# A minibinder for a pyridoxamine 5'-phosphate oxidase N-terminal domain-containing protein

The target is a pyridoxamine 5'-phosphate oxidase N-terminal domain-containing protein from the Terrabacteria group.

Target sequence: MDIEEIKQATSVLSVWAHIATVGADNEPDVVPVHPCWEGEILWIMVGLNSTKCRNVSANPRVALHWQVTENGDGVEVWGTAEVLSDIETKRRLWNGVFDYDLNGFAPGGPENSPDTAFMKVTVNRAIAMKMYGVGGFERYTRA

Starting binder: GEARLIDAHRRLGRDPNGRPIYRDIFIFVEKNDDDDDDDEDNYRFYVTLVEIDEDGNSTVTTKRVTLRFVLILLAKLN

Modelled complex:
């Protein structure tokens, strides 16, 4: 299974995933996110004051899970996350990547959105499950 | 029906001239009293934005939004 097959599997399942993060105090957190693919990267719009943003600053390891369907299909991703808030990154992301309008959530645009940042998730490995495992488990690992 | 506050947040932003502005975001849900069906079309979602400039002047806008919009907003904030 390559990264394009993982991207297809997640796109069929849901636009929503849950992201697991761990803070400096080893407290886990899990919340819904709307990740968007760019090549081999998952991008997530985040608030700088969100728990997941603080947690990634302390511990960059994350996991994402697209919920298992009634037919038993699901995807889990393990990755390394970095939070970016520089103007160059913001301008680039405002011109594509997201399948929704960022201006609805940050009306000042990239220039005037000091509390808006973007989590860059590099996928390290993934598992796609089919039919609760009856259809197998397909695995991806970044080379 | 009566609108219920779901969440409230304050954000620091900038106006078109780059000056500091506070944006207070309030999310409301309202059950439609006219609907005798209890499906998802019975609920309306609203976002109220209060922008407060550095001189203390404020503007208030309220917009009806989709459930998807609310969920993306909450995902950003949490």
């Amino acid at each position: 299974m390559d990264i394009e097959e993982i991207k297809q599997a997640t796109s069929v399942l849901s636009v929503w995933a849950h992201i697991a993060t761990v803070g400096a105090d080893n407290e886990p957190d899990v919340v819904p996110v709307h990740p968007c693919w760019e090549g081999e990267i998952l991008w997530i719009m985040v608030g700088l004051n969100s728990t997941k943003c603080r947690n990634v600053s302390a511990n960059p390891r994350v996991a994402l899970h697209w919920q298992v369907t009634e037919n038993g299909d699901g995807v889990e991703v393990w990755g390394t996350a970095e939070v970016l808030s520089d103007i160059e990154t913001k301008r680039r992301l405002w011109n594509g990547v997201f399948d929704y309008d960022l201006n609805g959530f940050a009306p000042g645009g990239p220039e005037n959105s000091p509390d808006t940042a973007f989590m860059k998730v590099t996928v390290n490995r993934a598992i796609a499950m089919k039919m609760y495992g009856v259809g197998g488990f397909e695995r991806y690992t970044r080379a | 029906g009566e609108a219920r506050l779901i969440d409230a947040h304050r954000r620091l932003g900038r106006d078109p001239n780059g000056r500091p502005i506070y944006r207070d975001i309030f999310i409301f849900v309202e059950k439609n009293d006219d609907d005798d069906d209890d499906d998802e079309d019975n609920y309306r979602f609203y976002v109220t934005l209060v922008e407060i400039d550095e001189d203390g002047n404020s503007t208030v806008t309220t917009k009806r939004v989709t459930l998807r919009f609310v969920l993306i907003l909450l995902a950003k904030l949490n």

Every structure and binding effect here is computed; nothing was measured.

## The helix and the first strand

Q: Binder Arg14 rests on target Asn112, and binder Phe69 on target Gly104 and Phe105. Could Arg14 to His with Phe69 to Tyr cost the binder some grip?

A: No, the predicted grip stays about as before, and the parent sequence is kept. Tyr69 preserves the packing and hydrogen-bonds to target Gly104's backbone, while His14 only grazes target Pro114. Gain and loss may cancel.

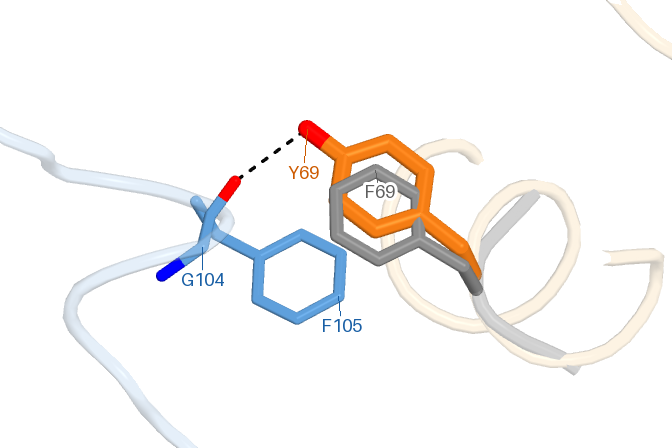
Binder Phe69 to Tyr beside target Gly104 and Phe105, with the old side chain gray, the new one orange and target residues blue. The close-ups each come from a single predicted structure, whose polar contacts are dashed; a bond that most other predictions lack is treated as absent in the text.

Q: Binder Phe69 and Leu73 both lean on target Phe105. Is Phe69 to Leu with Leu73 to Phe an upgrade?

A: No, it is a large predicted downgrade. The mutant cannot be placed reliably on the target, so its contacts offer no explanation.

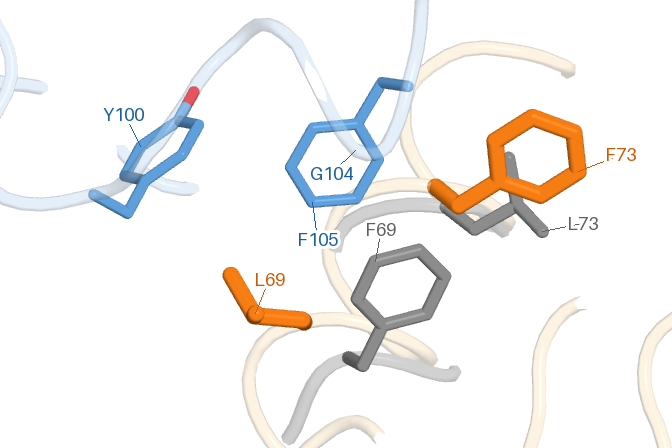
Binder Phe69 to Leu and Leu73 to Phe, with target Tyr100, Gly104 and Phe105.

Q: Binder Leu12 brushes target Pro114 and Asp115, and binder Leu71 lies against target Trp16. How would Leu12 to Asn with Leu71 to Met change the interaction?

A: They are predicted to strengthen it, and this mutant becomes the parent sequence. Asn12 hydrogen-bonds to target Asp115 through backbone and side chain, while Met71 stays on target Trp16. Binder Arg14 and Arg23 gain bonds to target Asn112's backbone. An amide plausibly suits the acidic neighbor better than leucine, though Met71 may contribute.

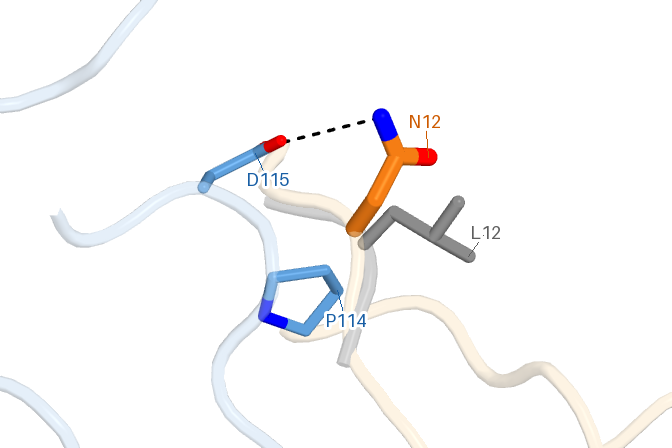
Binder Leu12 to Asn, with target Pro114 and Asp115.

Q: Binder Asn12 bonds to target Asp115, and binder Ile72 sits among target Trp16, His34, Tyr100 and Phe105. Does Asn12 to Met with Ile72 to Val retain, exceed or fall short of the parent's binding?

A: It is predicted to fall short. Met12 loses the Asp115 bonds, and the smaller Val72 no longer reaches target His34. Binder Arg68 also loses its salt bridge to target Asp99. Either substitution could be responsible.

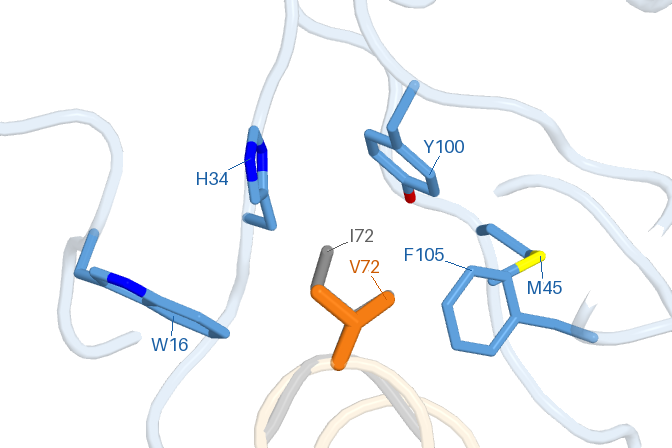
Binder Ile72 to Val among target Trp16, His34, Met45, Tyr100 and Phe105.

Q: Binder Arg14 touches target Asn112 and Pro114, and binder Leu73 meets target Phe105. Is it true that Arg14 to Tyr with Leu73 to Val would leave binding unaffected?

A: No, predicted binding drops. Val73 still meets Phe105, but Tyr14 leaves Pro114, and binder Arg23 loses its bond to target Asn112. A poorer fit along this target loop may be the cause.

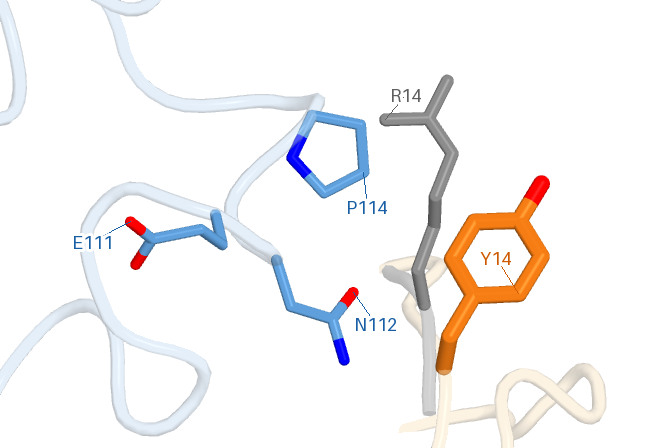
Binder Arg14 to Tyr, with target Glu111, Asn112 and Pro114.

## The helix and its tail

Q: Binder Ala75's backbone bonds to target Lys52. Binder Lys76 lies along target Met45, Val46 and Gly47, hydrogen-bonding to target Gly47, Phe105 and Thr116. Could Ala75 to Gly with Lys76 to Ile cost some grip?

A: Yes, the predicted grip loosens greatly, and no dependable bound arrangement emerges. Glycine tends to destabilize helices, which might matter here, but neither substitution is tested alone.

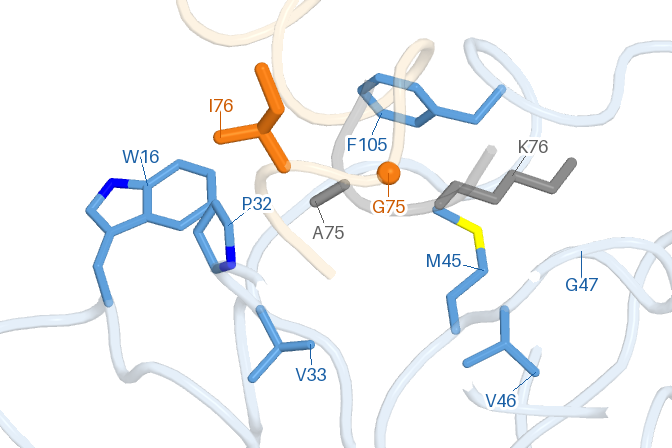
Binder Lys76 to Ile and Ala75 to Gly, overlaid on the earlier design's pose, near target Trp16, Met45, Val46, Gly47 and Phe105.

Q: Binder Asn12 holds target Asp115, and binder Phe69 covers target Gly104 and Phe105. Is Asn12 to Met with Phe69 to Val an upgrade?

A: No, the prediction is a steep downgrade. Met12 has no lasting contact, Val69 touches only Phe105, and binder Arg14 leaves the target loop. Losing both the amide and the flat ring probably weakens separate parts of the interface.

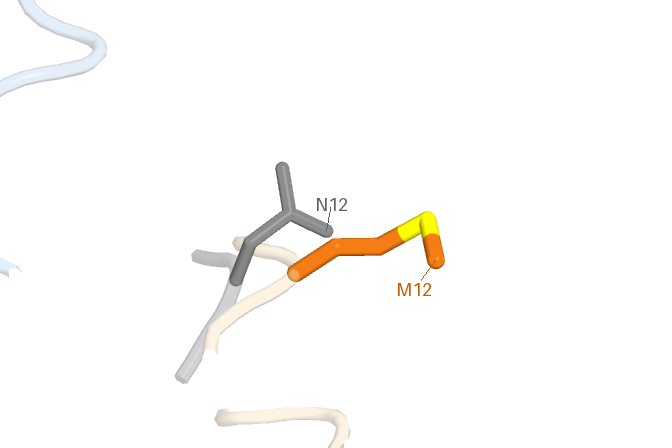
Binder Asn12 to Met, with the old binder overlaid on the new pose and no target residue close enough to draw.

Q: Binder Arg14 meets target Asn112 and Pro114, and binder Asn78 makes a backbone bond with target Thr51. How would Arg14 to Val with Asn78 to Asp change the interaction?

A: They would weaken it, by prediction. Asp78 keeps its bond and adds contact with target Val31. Val14 still touches target Asn112, but the backbones of binder positions 14 and 15 stop bonding to it, which may explain the decline.

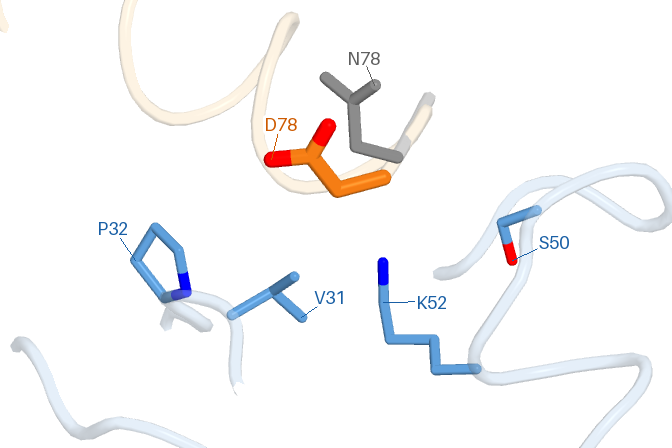
Binder Asn78 to Asp, with target Val31, Pro32, Ser50 and Lys52.

## The second strand and the helix

Q: Binder Arg23 rests on target Pro107 and bonds to target Asn112's backbone, while binder Leu73 meets target Phe105. Does Arg23 to Met with Leu73 to Phe retain, exceed or fall short of the parent's binding?

A: It falls short in the prediction. Phe73 stays on Phe105, but Met23 cannot donate arginine's hydrogen bond and only skims Pro107. Binder Asn12 and Arg14 also lose backbone bonds, suggesting that Arg23 helps seat the neighboring strand.

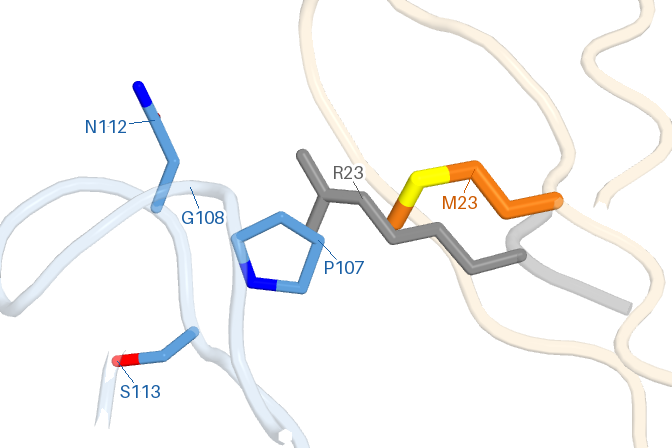
Binder Arg23 to Met, with target Pro107, Gly108, Asn112 and Ser113.

Q: Binder Gly18 grazes target Asn112, and binder Leu73 lies on target Phe105. Is it true that Gly18 to Thr with Leu73 to Met would leave binding unaffected?

A: No, binding is expected to drop. Met73 keeps its contact, but Thr18 makes none reliably, and binder Asn12 and Arg14 lose backbone bonds. Glycine may permit a backbone shape that threonine resists.

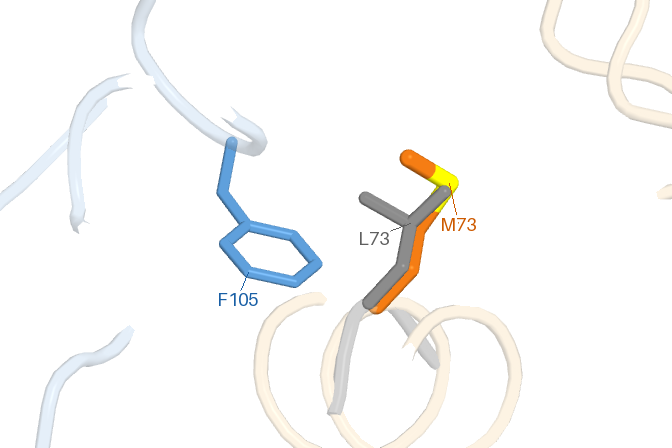
Binder Leu73 to Met beside target Phe105.

Q: Binder Pro16 brushes target Asn112, and binder Arg23 contacts target Pro107 and Asn112. Could Pro16 to Ser with Arg23 to Leu cost some grip?

A: Yes, the modelled grip loosens. Ser16 still brushes Asn112, but Leu23 has no stable contact and binder Arg14 comes off the loop. As with methionine, a nonpolar side chain seems a poor replacement for Arg23.

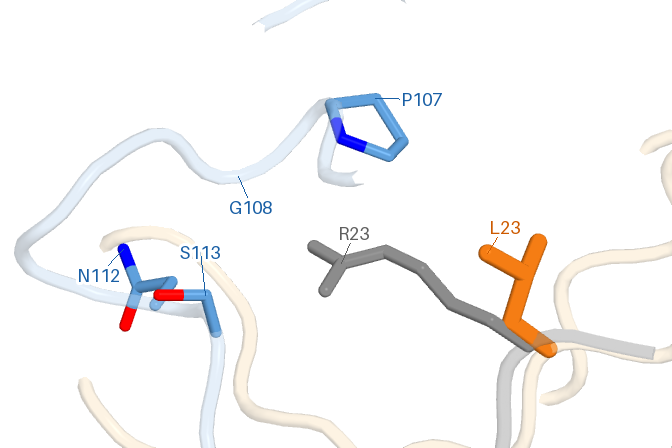
Binder Arg23 to Leu, with target Pro107, Gly108, Asn112 and Ser113.

## The helix face and the target loop

Q: Binder Leu73 touches target Phe105, and binder Ala75's backbone bonds to target Lys52. Is Leu73 to Val with Ala75 to Leu an upgrade?

A: No, it is a severe predicted downgrade, with no trustworthy placement on the target. Val73 appeared earlier in a milder loss, so suspicion falls on Leu75, which may be too bulky.

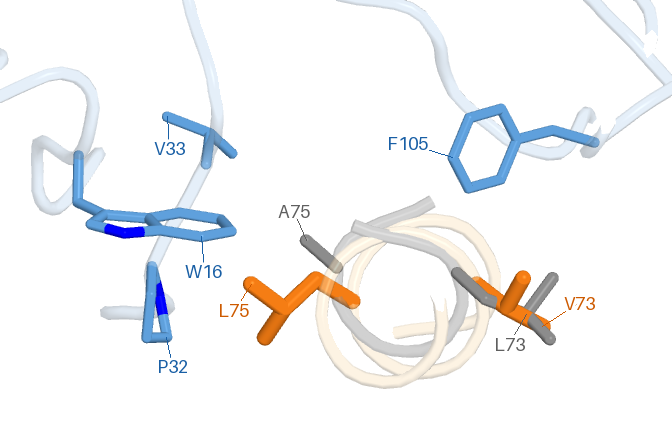
Binder Ala75 to Leu and Leu73 to Val, with target Trp16, Pro32, Val33 and Phe105.

Q: Binder Phe69 covers target Gly104 and Phe105, and binder Lys76 runs past target Met45, Val46 and Gly47 to Thr116. How would Phe69 to His with Lys76 to Tyr change the interaction?

A: They are predicted to strengthen it, and both enter the parent sequence. His69 maintains the ring contacts. Tyr76 keeps the bonds to target Gly47 and Thr116, and packs against target Phe105 instead of bonding to its backbone. This largely nonpolar pocket may prefer an uncharged occupant, though the credit cannot be divided.

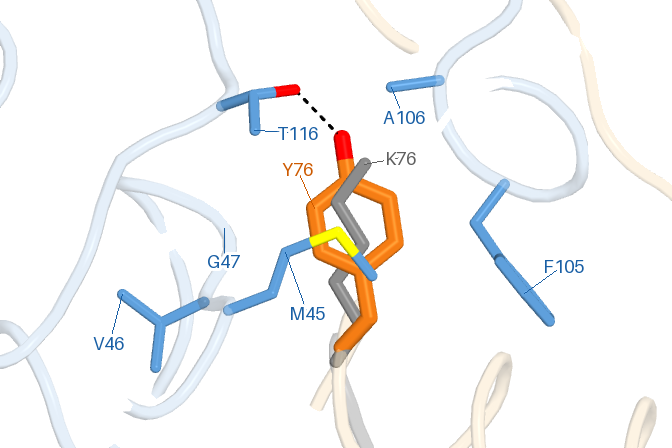
Binder Lys76 to Tyr, with target Met45, Val46, Gly47, Phe105 and Thr116.

Q: Binder Gly13 and Gly18 lightly touch target Asn112, and Gly13 also skims target Pro114. Does Gly13 to Val with Gly18 to Asn retain, exceed or fall short of the parent's binding?

A: It is predicted to fall far short. Val13 presses on Pro114, Asn18 has no lasting contact, and binder Arg11 and Asn12 lose bonds to target Asp115. The added bulk may push the strand away.

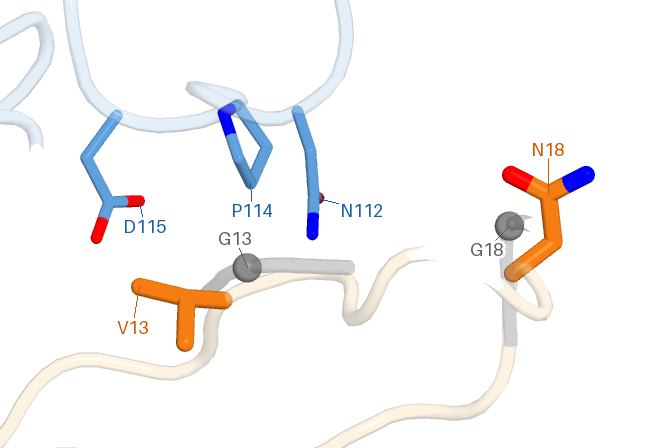
Binder Gly13 to Val and Gly18 to Asn, with target Asn112, Pro114 and Asp115.

Q: Binder Asp15's backbone bonds to target Asn112, and binder Ile72 nestles against target Trp16, His34, Tyr100 and Phe105. Is it true that Asp15 to Glu with Ile72 to Met would leave binding unaffected?

A: No, predicted binding drops sharply. Both new residues keep the same partners, so their own contacts do not explain it. Binder Arg68 loses its salt bridge to target Asp99, as in the Val72 mutant, hinting that isoleucine's shape helps position the helix.

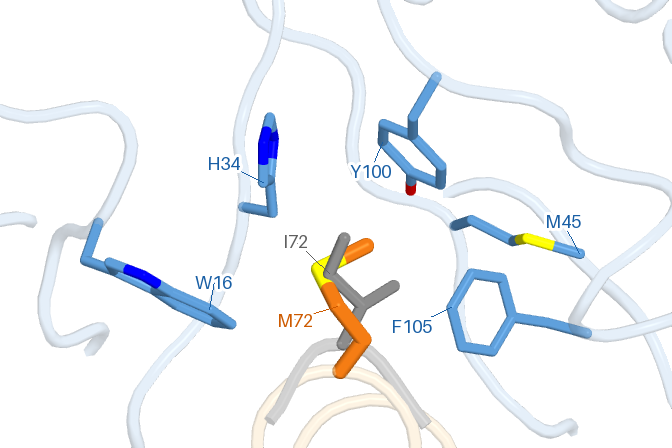
Binder Ile72 to Met among target Trp16, His34, Met45, Tyr100 and Phe105.

Q: Binder Val60 has no regular target contact, while binder Tyr76 fills the pocket by target Met45, Val46 and Phe105 and bonds to target Thr116. Could Val60 to Thr with Tyr76 to Ile cost some grip?

A: No, the predicted grip tightens, giving a new parent sequence. Thr60 stays off the interface. Ile76 keeps the nonpolar packing and the backbone bond to target Gly47, while binder Arg11 now bonds to target Thr116 and Phe105's backbone. The smaller isoleucine may make room for Arg11, although Thr60 could help indirectly. In hindsight, Gly75 looks the likelier problem in the earlier Ile76 mutant.

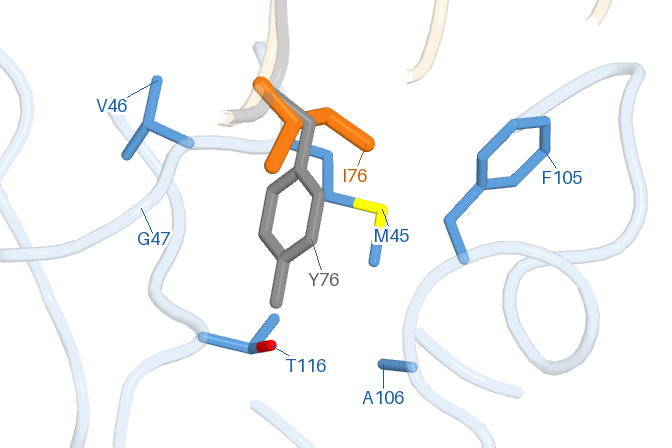
Binder Tyr76 to Ile, with target Met45, Val46, Gly47, Phe105 and Thr116.

## The arginine contacts

Q: Binder Arg14 contacts target Glu111, Asn112 and Pro114, while binder Arg68 bonds to target His34 and Asp99. Is Arg14 to Glu with Arg68 to Asn an upgrade?

A: No, it is more of a predicted sidegrade, so the parent sequence stands. Glu14 loses Glu111 but keeps the Asn112 backbone bond and loop packing, while Asn68 merely grazes target Trp16. Neither positive charge appears essential.

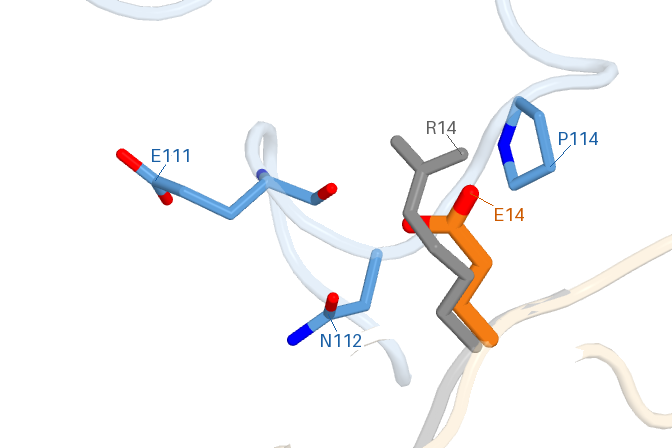
Binder Arg14 to Glu, with target Glu111, Asn112 and Pro114.

Q: Binder Arg11 bonds to target Phe105, Asp115 and Thr116, and binder Arg23 contacts target Pro107 and Asn112. How would Arg11 to Asn with Arg23 to Lys change the interaction?

A: They are predicted to weaken it greatly. Asn11 reaches only target Asp115. Lys23 shifts to a salt bridge with that same aspartate, and binder Asn12 loses its side-chain bond there. Arginine's reach and broad hydrogen-bonding tip probably matter more than charge alone.

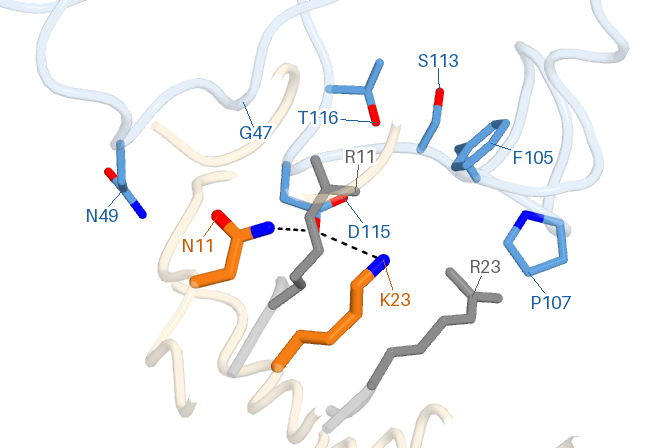
Binder Arg11 to Asn and Arg23 to Lys, with target Phe105, Pro107, Asp115 and Thr116.

## What the target favors

The best design carries Leu12 to Asn, Val60 to Thr, Phe69 to His, Leu71 to Met and Lys76 to Ile. It is predicted to bind far better than the starting binder, with a confidently modelled interface.

Final binder: GEARLIDAHRRNGRDPNGRPIYRDIFIFVEKNDDDDDDDEDNYRFYVTLVEIDEDGNSTTTTKRVTLRHVMILLAILN

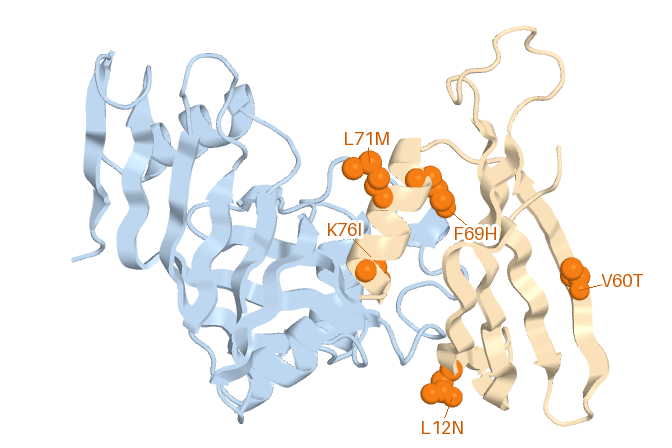
The final complex, with the target pale blue, the binder pale orange and side chains that differ from the start as orange spheres.

Against the target's aromatic and nonpolar patch, the predictions favor a binder helix with a flat ring at 69, Met at 71, Ile at 72, Leu at 73, Ala at 75 and an uncharged, hydrophobic residue such as Ile at 76. Binder positions 75, 76 and 78 add backbone bonds to target Lys52, Gly47 and Thr51.

Along the target stretch from Pro107 to Thr116, they favor hydrogen-bond donors: binder Arg11, Asn12 and Arg23, supported by backbone bonds from positions 14 and 15. The charges at binder positions 14 and 68 seem negotiable.

Since substitutions came in pairs, the cautions are inferences. The predictions argue against nonpolar residues at binder positions 12 and 23, aliphatic residues at 69, resizing 72 or 75, and replacing the glycines at 13 and 18.